# Mutating a minibinder against MoaB

The target was molybdenum cofactor biosynthesis protein MoaB from a Thermoprotei archaeon.

Target sequence: MSKMHEHETHTVKPVLFGIIITSDKVFEGKRIDTLTSLIEGKILEKGHKVIYKTIVPNNESLLMKALKKACRKGCHTVLITGGTGLSPRDISVDTLEKVAYRRIPGFGELFRYLTFLKHGSLAWLSRASAYVVSINNKTCLVFVMPGSIDAVQLALDQVILPEISHAVGELLRK

Starting binder sequence: DESKAKLKIAKAQAKELEKLLKEVEKKGKLTTEIKKLAEQIKMIFDNFDDDDPVDEKVFKRFQNLLKQLKKIIKKAQ

Co-folded model of the target and the binder:
């Protein structure tokens, strides 16, 4: 018994993902969504599953509705793309700030650090952030990132996916 | 109420879309453009929830995208 506890790790695999694409142009049909398939491919490659995916415009009520649905479907983690800039229309971070149970500052710090190494000072213009959300006694991790292919690849490949099994395991530990 | 009626219409249209896409695929006319637009329509449909009122902007967008897809399919035949 004690030897098994010495080797015990708190990991979850597969992690169940939700994907929310926040974009007026994609929602309106003026742009083709190329991010969902990219994200799904990376999630599946790491042995995880996507169980919810949707598109919303830059609207707090619709974003919250989608987030609630993702949590009710059993997602451990929800990836929200778009709405992280400085424009008044960028509402994703502001929406999560109103409802988050807990903020995870390290994601945004690391994302901006890595963005700085690649792109320089443009990094501070992104409000990319992560949170713990509790809805109907279900908790999930929520990551909000810019809606560019480059930003999504950086966030998923270098920050989120390497640690997500461990992070979800820690989230569910009582 | 009016919201429940719209949800029922959207569900029926999503089911009709699946049948249409299978027919287009059988005829060898399922282009990349048709596939991608159909997937976007399905993702928008997943915004609807039995437990919440149907958002009018989402419903109108769903209807408009379906019309666009049907036009594209018609041109491909």
């Amino acid at each position: 018994m004690s030897k098994m506890h010495e080797h015990e790790t708190h990991t979850v695999k597969p992690v169940l993902f939700g994907i929310i694409i926040t974009s007026d142009k994609v929602f309106e049909g003026k742009r083709i969504d190329t991010l969902t398939s990219l994200i799904e491919g990376k999630i599946l490659e790491k042995g995880h599953k996507v169980i919810y995916k949707t598109i919303v415009p830059n609207n707090e009520s619709l974003l919250m509705k989608a987030l609630k649905k993702a949590c009710r479907k059993g997602c451990h983690t929800v990836l929200i793309t778009g709405g992280t800039g400085l424009s008044p229309r960028d509402i994703s971070v502001d929406t999560l700030e109103k409802v988050a149970y807990r903020r995870i500052p390290g994601f945004g710090e690391l994302f901006r650090y890595l963005t700085f190494l690649k792109h320089g000072s443009l990094a501070w213009l992104s409000r990319a952030s992560a949170y713990v959300v509790s809805i109907n006694n279900k908790t999930c991790l929520v990551f909000v990132m810019p809606g560019s292919i480059d930003a999504v690849q950086l966030a998923l490949d270098q920050v989120i996916l390497p640690e997500i099994s461990h992070a979800v395991g820690e989230l569910l530990r009582k | 109420d009016e919201s429940k009626a719209k949800l029922k219409i959207a569900k029926a249209q999503a089911k009709e879309l699946e049948k249409l896409l299978k027919e287009v695929e059988k005829k060898g006319k399922l282009t990349t453009e048709i596939k991608k637009l159909a997937e976007q329509i399905k993702m928008i449909f997943d915004n609807f929830d039995d437990d919440d009122p149907v958002d009018e902007k989402v419903f109108k967008r769903f209807q408009n995208l379906l019309k666009q897809l049907k036009k594209i399919i018609k041109k491909a035949q």

All structures and binding effects described here were computed, and none was measured.

1. In the Gln68Arg mutant, predicted recognition of the target improved over the starting design. Gln68, on the binder's third helix, had no lasting contact with the target, whereas arginine hydrogen-bonded to the backbone of target Gly29. The longer side chain presumably brought a donor within reach of this loop. The mutation was kept.

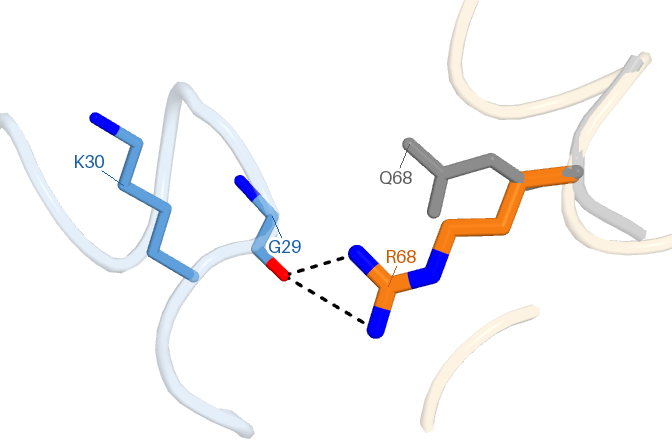
Gln68Arg beside target Gly29 and Lys30, with the old side chain in gray, the new one in orange and target residues in blue. Throughout, dashed lines are the polar contacts of just the one model drawn; the text follows the consensus of the predictions, so the two can differ.

2. For Met43Ala, the computed call was worse than the best design so far. Met43, on the binder's second helix, had rested against target Thr36, Lys53, Thr54 and Ile55, with a backbone hydrogen bond to Thr54. The alanine mutant could not be placed reliably on the target, suggesting that a methyl group was too small to fill this patch.

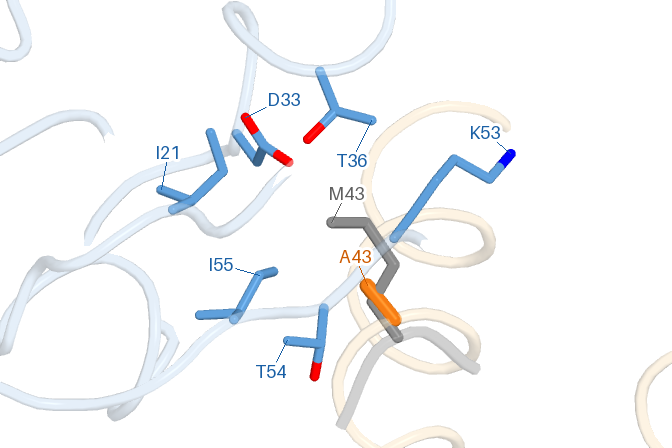
Met43Ala with target Thr36, Lys53, Thr54 and Ile55.

3. Carrying Gln40Leu, the binder was predicted to bind about as well as the best design so far. Gln40, on the second helix, had hydrogen-bonded to the backbone of target Val26 and Asp33 and packed against Ile32, Asp33 and Ile55. Leucine only grazed target Val26, Gly29 and Ile55. The contacts did not explain why this cost so little, and glutamine stayed.

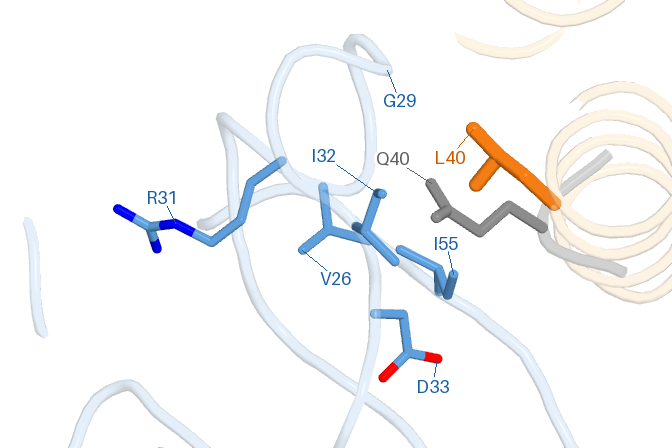
Gln40Leu among target Val26, Gly29, Ile32, Asp33 and Ile55.

4. Given Glu39Leu, the mutant was expected to fall short of the best design so far in binding. Glu39, on the second helix, had formed a salt bridge with target Lys53, and with leucine no trustworthy model of the complex emerged. A hydrophobic side chain may have been a poor neighbor for that charged lysine.

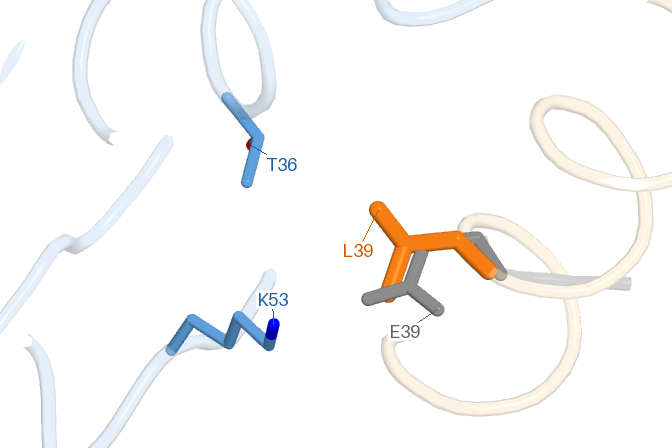
Glu39Leu near target Thr36 and Lys53.

5. In the Met43Ile mutant, modelled recognition was poorer than in the best design so far. Methionine had lain along the target strand from Lys53 to Ile55, but isoleucine left the binder's placement uncertain. Hydrophobicity alone was apparently insufficient, and branching next to the backbone may have given the wrong shape for this surface.

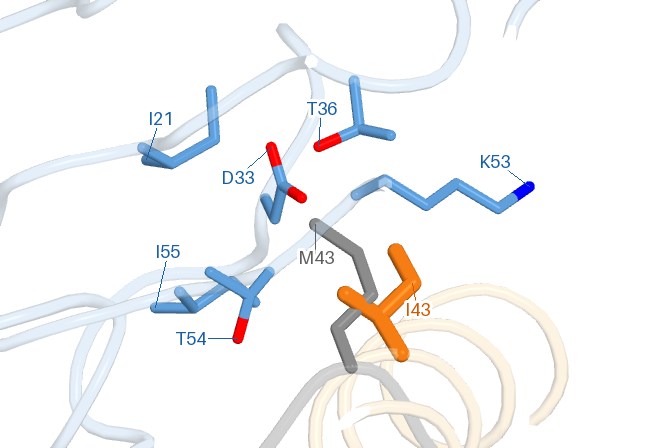
Met43Ile with target Thr36, Lys53, Thr54 and Ile55.

6. For Arg61Asn, the prediction was far better binding than the best design so far. Arg61, on the third helix, had leaned on target Phe27 and Glu28. Asparagine still packed against Phe27 and also hydrogen-bonded to its backbone, so the short amide probably suited the distance to the target's main chain. Elsewhere, binder Asn47 gained a hydrogen bond to target Tyr52 and contact with Thr54. The mutation was carried forward with Gln68Arg.

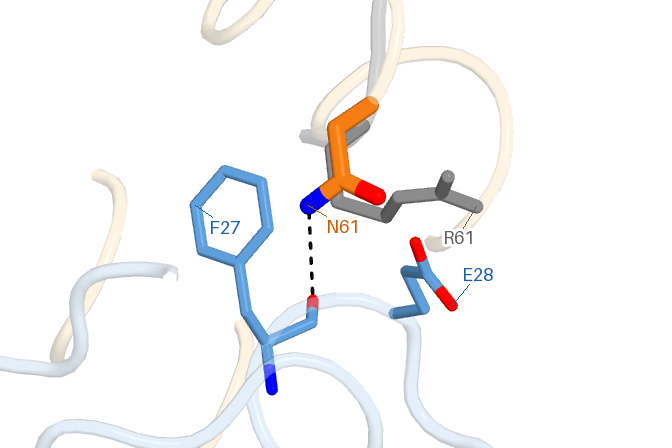
Arg61Asn beside target Phe27 and Glu28.

7. Carrying Ile44Leu, the binder was predicted to be far weaker than the best design so far. Either side chain at this second-helix position packed against target Phe27. Binder Leu65 picked up target Gly29, while binder Asn47 lost its hold on target Tyr52 and Thr54. Moving the branch may have altered how the helix sat, though the contacts did not fully account for so large a drop.

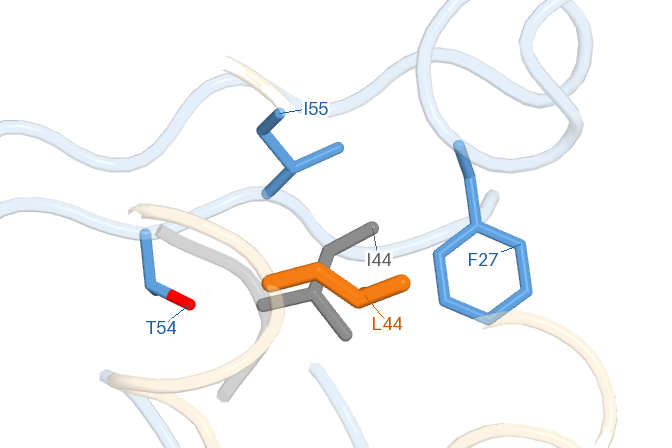
Ile44Leu with target Phe27, Thr54 and Ile55.

8. Given Lys36Tyr, the mutant was expected to roughly equal the best design so far. Lys36, on the second helix, had lain against target Ile32. Tyrosine kept that contact and reached target Thr34, while binder Asn47 gained a hydrogen bond to target Thr54. The ring seemed to serve no better than lysine's hydrocarbon stem, and lysine stayed.

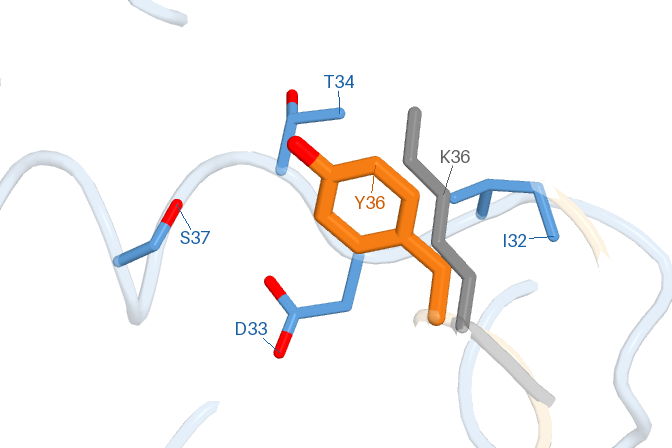
Lys36Tyr near target Ile32, Asp33, Thr34 and Ser37.

9. In the Asn61Lys mutant, computed recognition was far poorer than in the best design so far. Like the original arginine, lysine touched target Phe27 and Glu28 without bonding to the Phe27 backbone. Binder Asn47 also traded its bond to target Tyr52 for bonds to Thr54 and the Ile55 backbone. A positive charge near Glu28 appeared to be no substitute for asparagine's hydrogen bond.

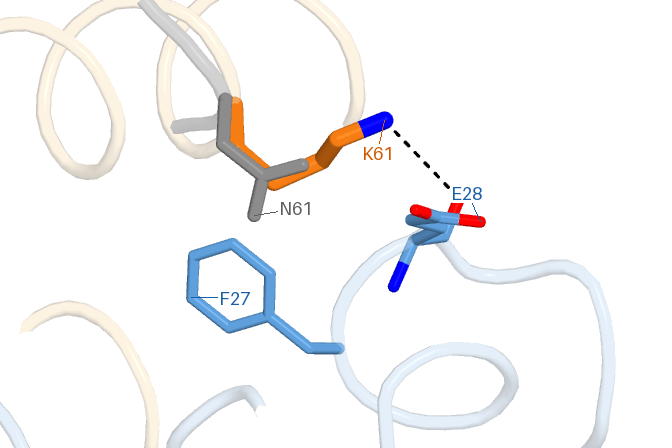
Asn61Lys beside target Phe27 and Glu28.

10. For Met43Leu, the computed call was better than the best design so far. Leucine gave up target Thr36 but kept the packing along Lys53, Thr54 and Ile55 and the backbone bond to Thr54. Binder Gln40 and Ile44 gained packing against target Val26 and Ile55, respectively, and binder Asp46 bonded to target Tyr52. Binder Asn47 lost target Tyr52 and Thr54, and binder Glu39 lost its salt bridge to Lys53, so that bridge was apparently dispensable here. Leucine may have fitted because it is bulkier than alanine, less flexible than methionine and branched farther out than isoleucine. The mutation was kept.

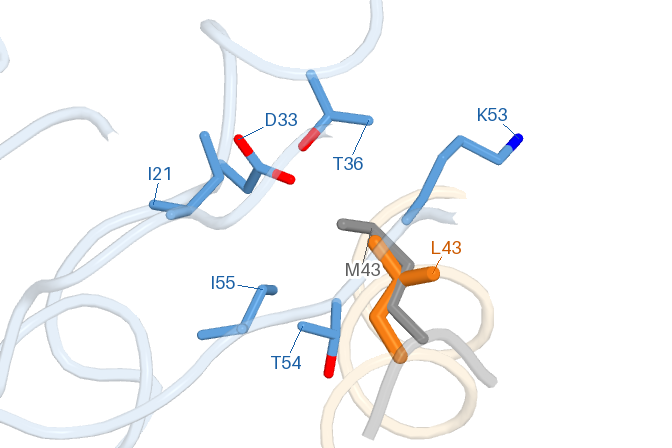
Met43Leu with target Thr36, Lys53, Thr54 and Ile55.

11. Carrying Asp52Glu, the binder was modelled as weaker than the best design so far. Asp52, in the loop between the second and third helices, had formed a salt bridge with target Lys65, whereas glutamate merely rested against it. Binder Asp46 lost target Tyr52, although binder Asp49 gained a salt bridge to target Arg72. With the charge unchanged, the extra length probably spoiled the pairing with Lys65.

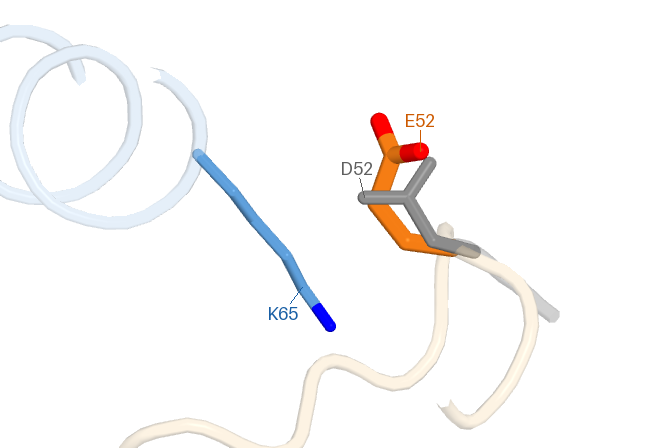
Asp52Glu near target Lys65, with the old binder laid onto the new pose.

12. Given Asp51Glu, the mutant was expected to bind less well than the best design so far. Asp51, in the same loop, had no stable partner on the target, and glutamate just brushed target Arg72. Binder Asp52 gained a salt bridge to that arginine, but binder Leu43 lost its packing against target Thr54 and binder Asp46 lost target Tyr52. The loop's gains may have come at the second helix's expense.

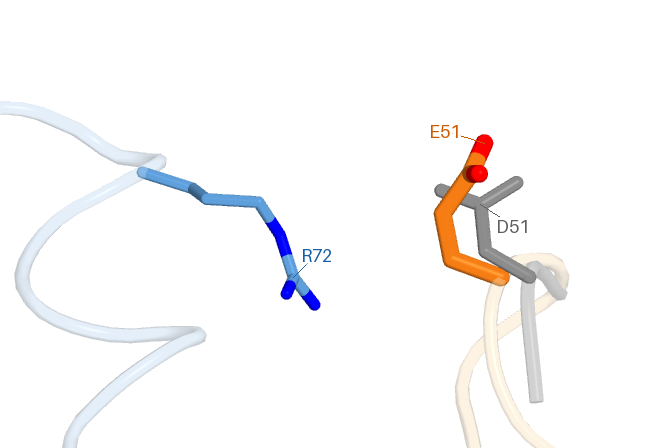
Asp51Glu near target Arg72, with the old binder laid onto the new pose.

13. In the Ala5Arg mutant, predicted recognition was about equal to that of the best design so far. Neither residue at this first-helix position made a persistent contact with the target, which fitted the lack of effect. Alanine stayed.

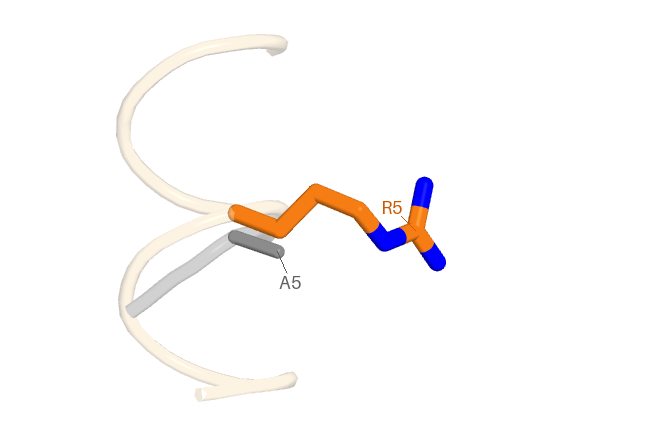
Ala5Arg, with no target residue close enough to be drawn.

14. For Asn64Arg, the prediction was worse binding than the best design so far. Asn64, on the third helix, had not steadily engaged the target, while arginine hydrogen-bonded to the backbone of target Glu28. Binder Phe48 and Asp49 gained contacts with target Lys69, and Asp49 also with Arg72, but binder Asp46 lost its bonds to target Tyr52 and Thr54. Those losses may have outweighed the new bonds.

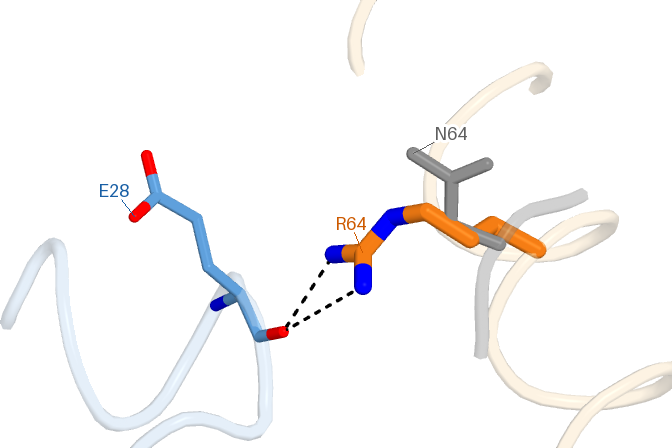
Asn64Arg beside target Glu28.

15. Carrying Lys6Gln, the binder was predicted to be weaker than the best design so far. Neither side chain at this first-helix position had a steady target contact. Even so, binder Gln40 and Ile44 lost their packing against target Val26 and Ile55, and the bond to target Tyr52 passed from binder Asp46 to Asn47. No direct contact explained these distant changes.

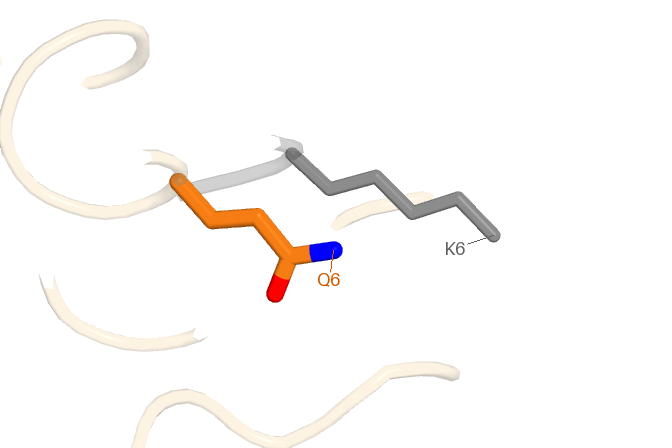
Lys6Gln, with no target residue close enough to be drawn.

16. Given Lys36Gly, the mutant was expected to trail the best design so far in binding. Glycine scarcely reached target Ile32, which both lysine and tyrosine had covered. Binder Asn47 gained contacts, but binder Leu43 and Ile44 lost packing against target Thr54 and Ile55, respectively. Removing the side chain probably sacrificed useful surface, and glycine may also have loosened the helix.

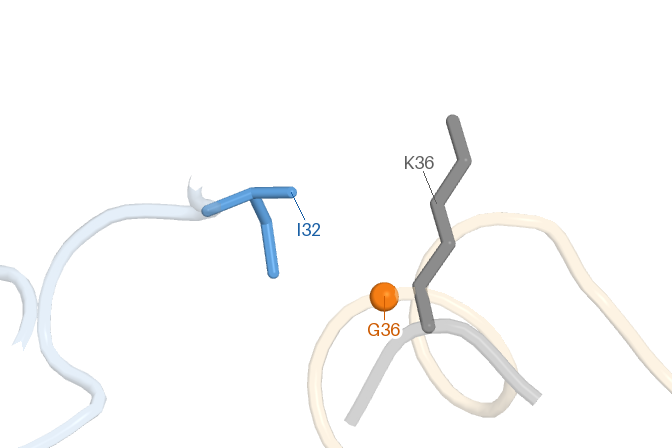
Lys36Gly beside target Ile32.

17. In the Asn61Thr mutant, modelled recognition was far poorer than in the best design so far. Threonine still touched target Phe27 but made no hydrogen bond to its backbone, and the bond between binder Asp46 and target Tyr52 was also lost. Being small and polar was apparently not enough, perhaps because threonine's hydroxyl could not reach as far as asparagine's amide.

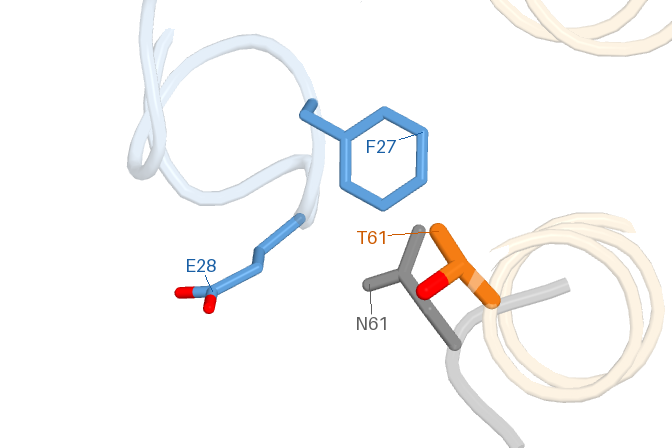
Asn61Thr beside target Phe27 and Glu28.

The best design overall was mutant 10, carrying Met43Leu/Arg61Asn/Gln68Arg. It was predicted to bind far better than the starting design, and its interface was modelled with confidence.

Final binder sequence: DESKAKLKIAKAQAKELEKLLKEVEKKGKLTTEIKKLAEQIKLIFDNFDDDDPVDEKVFKNFQNLLKRLKKIIKKAQ

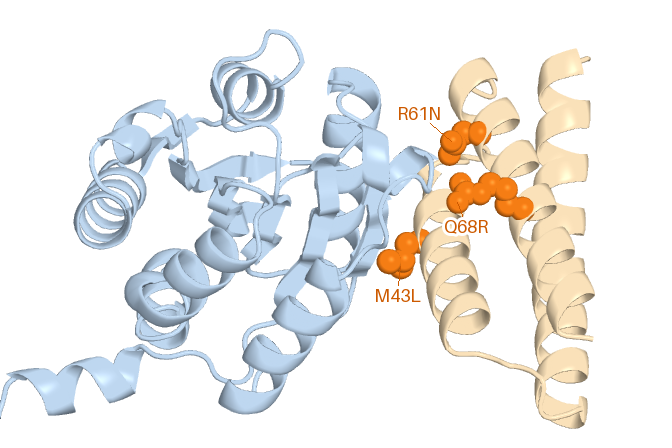
The final complex, with the target in pale blue, the binder in pale orange and the Met43Leu/Arg61Asn/Gln68Arg side chains as orange spheres.

Against this target, the predictions favored hydrogen bonds to the backbone between target Val26 and Asp33. The clearest preference was asparagine at binder position 61, bonding to target Phe27; arginine, lysine and threonine all lacked that bond and fared far worse. Arginine at binder position 68 helped, apparently by reaching target Gly29. Binder Gln40 also bonded to this stretch, although leucine was tolerated there.

For packing, the predictions favored particular shapes: leucine at binder position 43 against the target's Lys53 to Ile55 strand, isoleucine at 44 against target Phe27 and Ile55, and a substantial side chain such as lysine or tyrosine at 36 over target Ile32. Among the binder's acidic residues, they favored keeping Glu39, Asp51 and Asp52, the last paired with target Lys65. Binder Asp46, bonded to target Tyr52, Thr54 and Lys69, was never mutated, but several mutants predicted to be weaker lost its bond to Tyr52.

The binder changes to avoid, by these predictions, were alanine or isoleucine at 43, leucine at 39 or 44, glycine at 36, glutamate at 51 or 52, arginine at 64 and, for unclear reasons, glutamine at 6. New salt bridges from the binder's loop to target Arg72 repeatedly accompanied poorer predicted binding, so an added contact was not in itself a sign of improvement.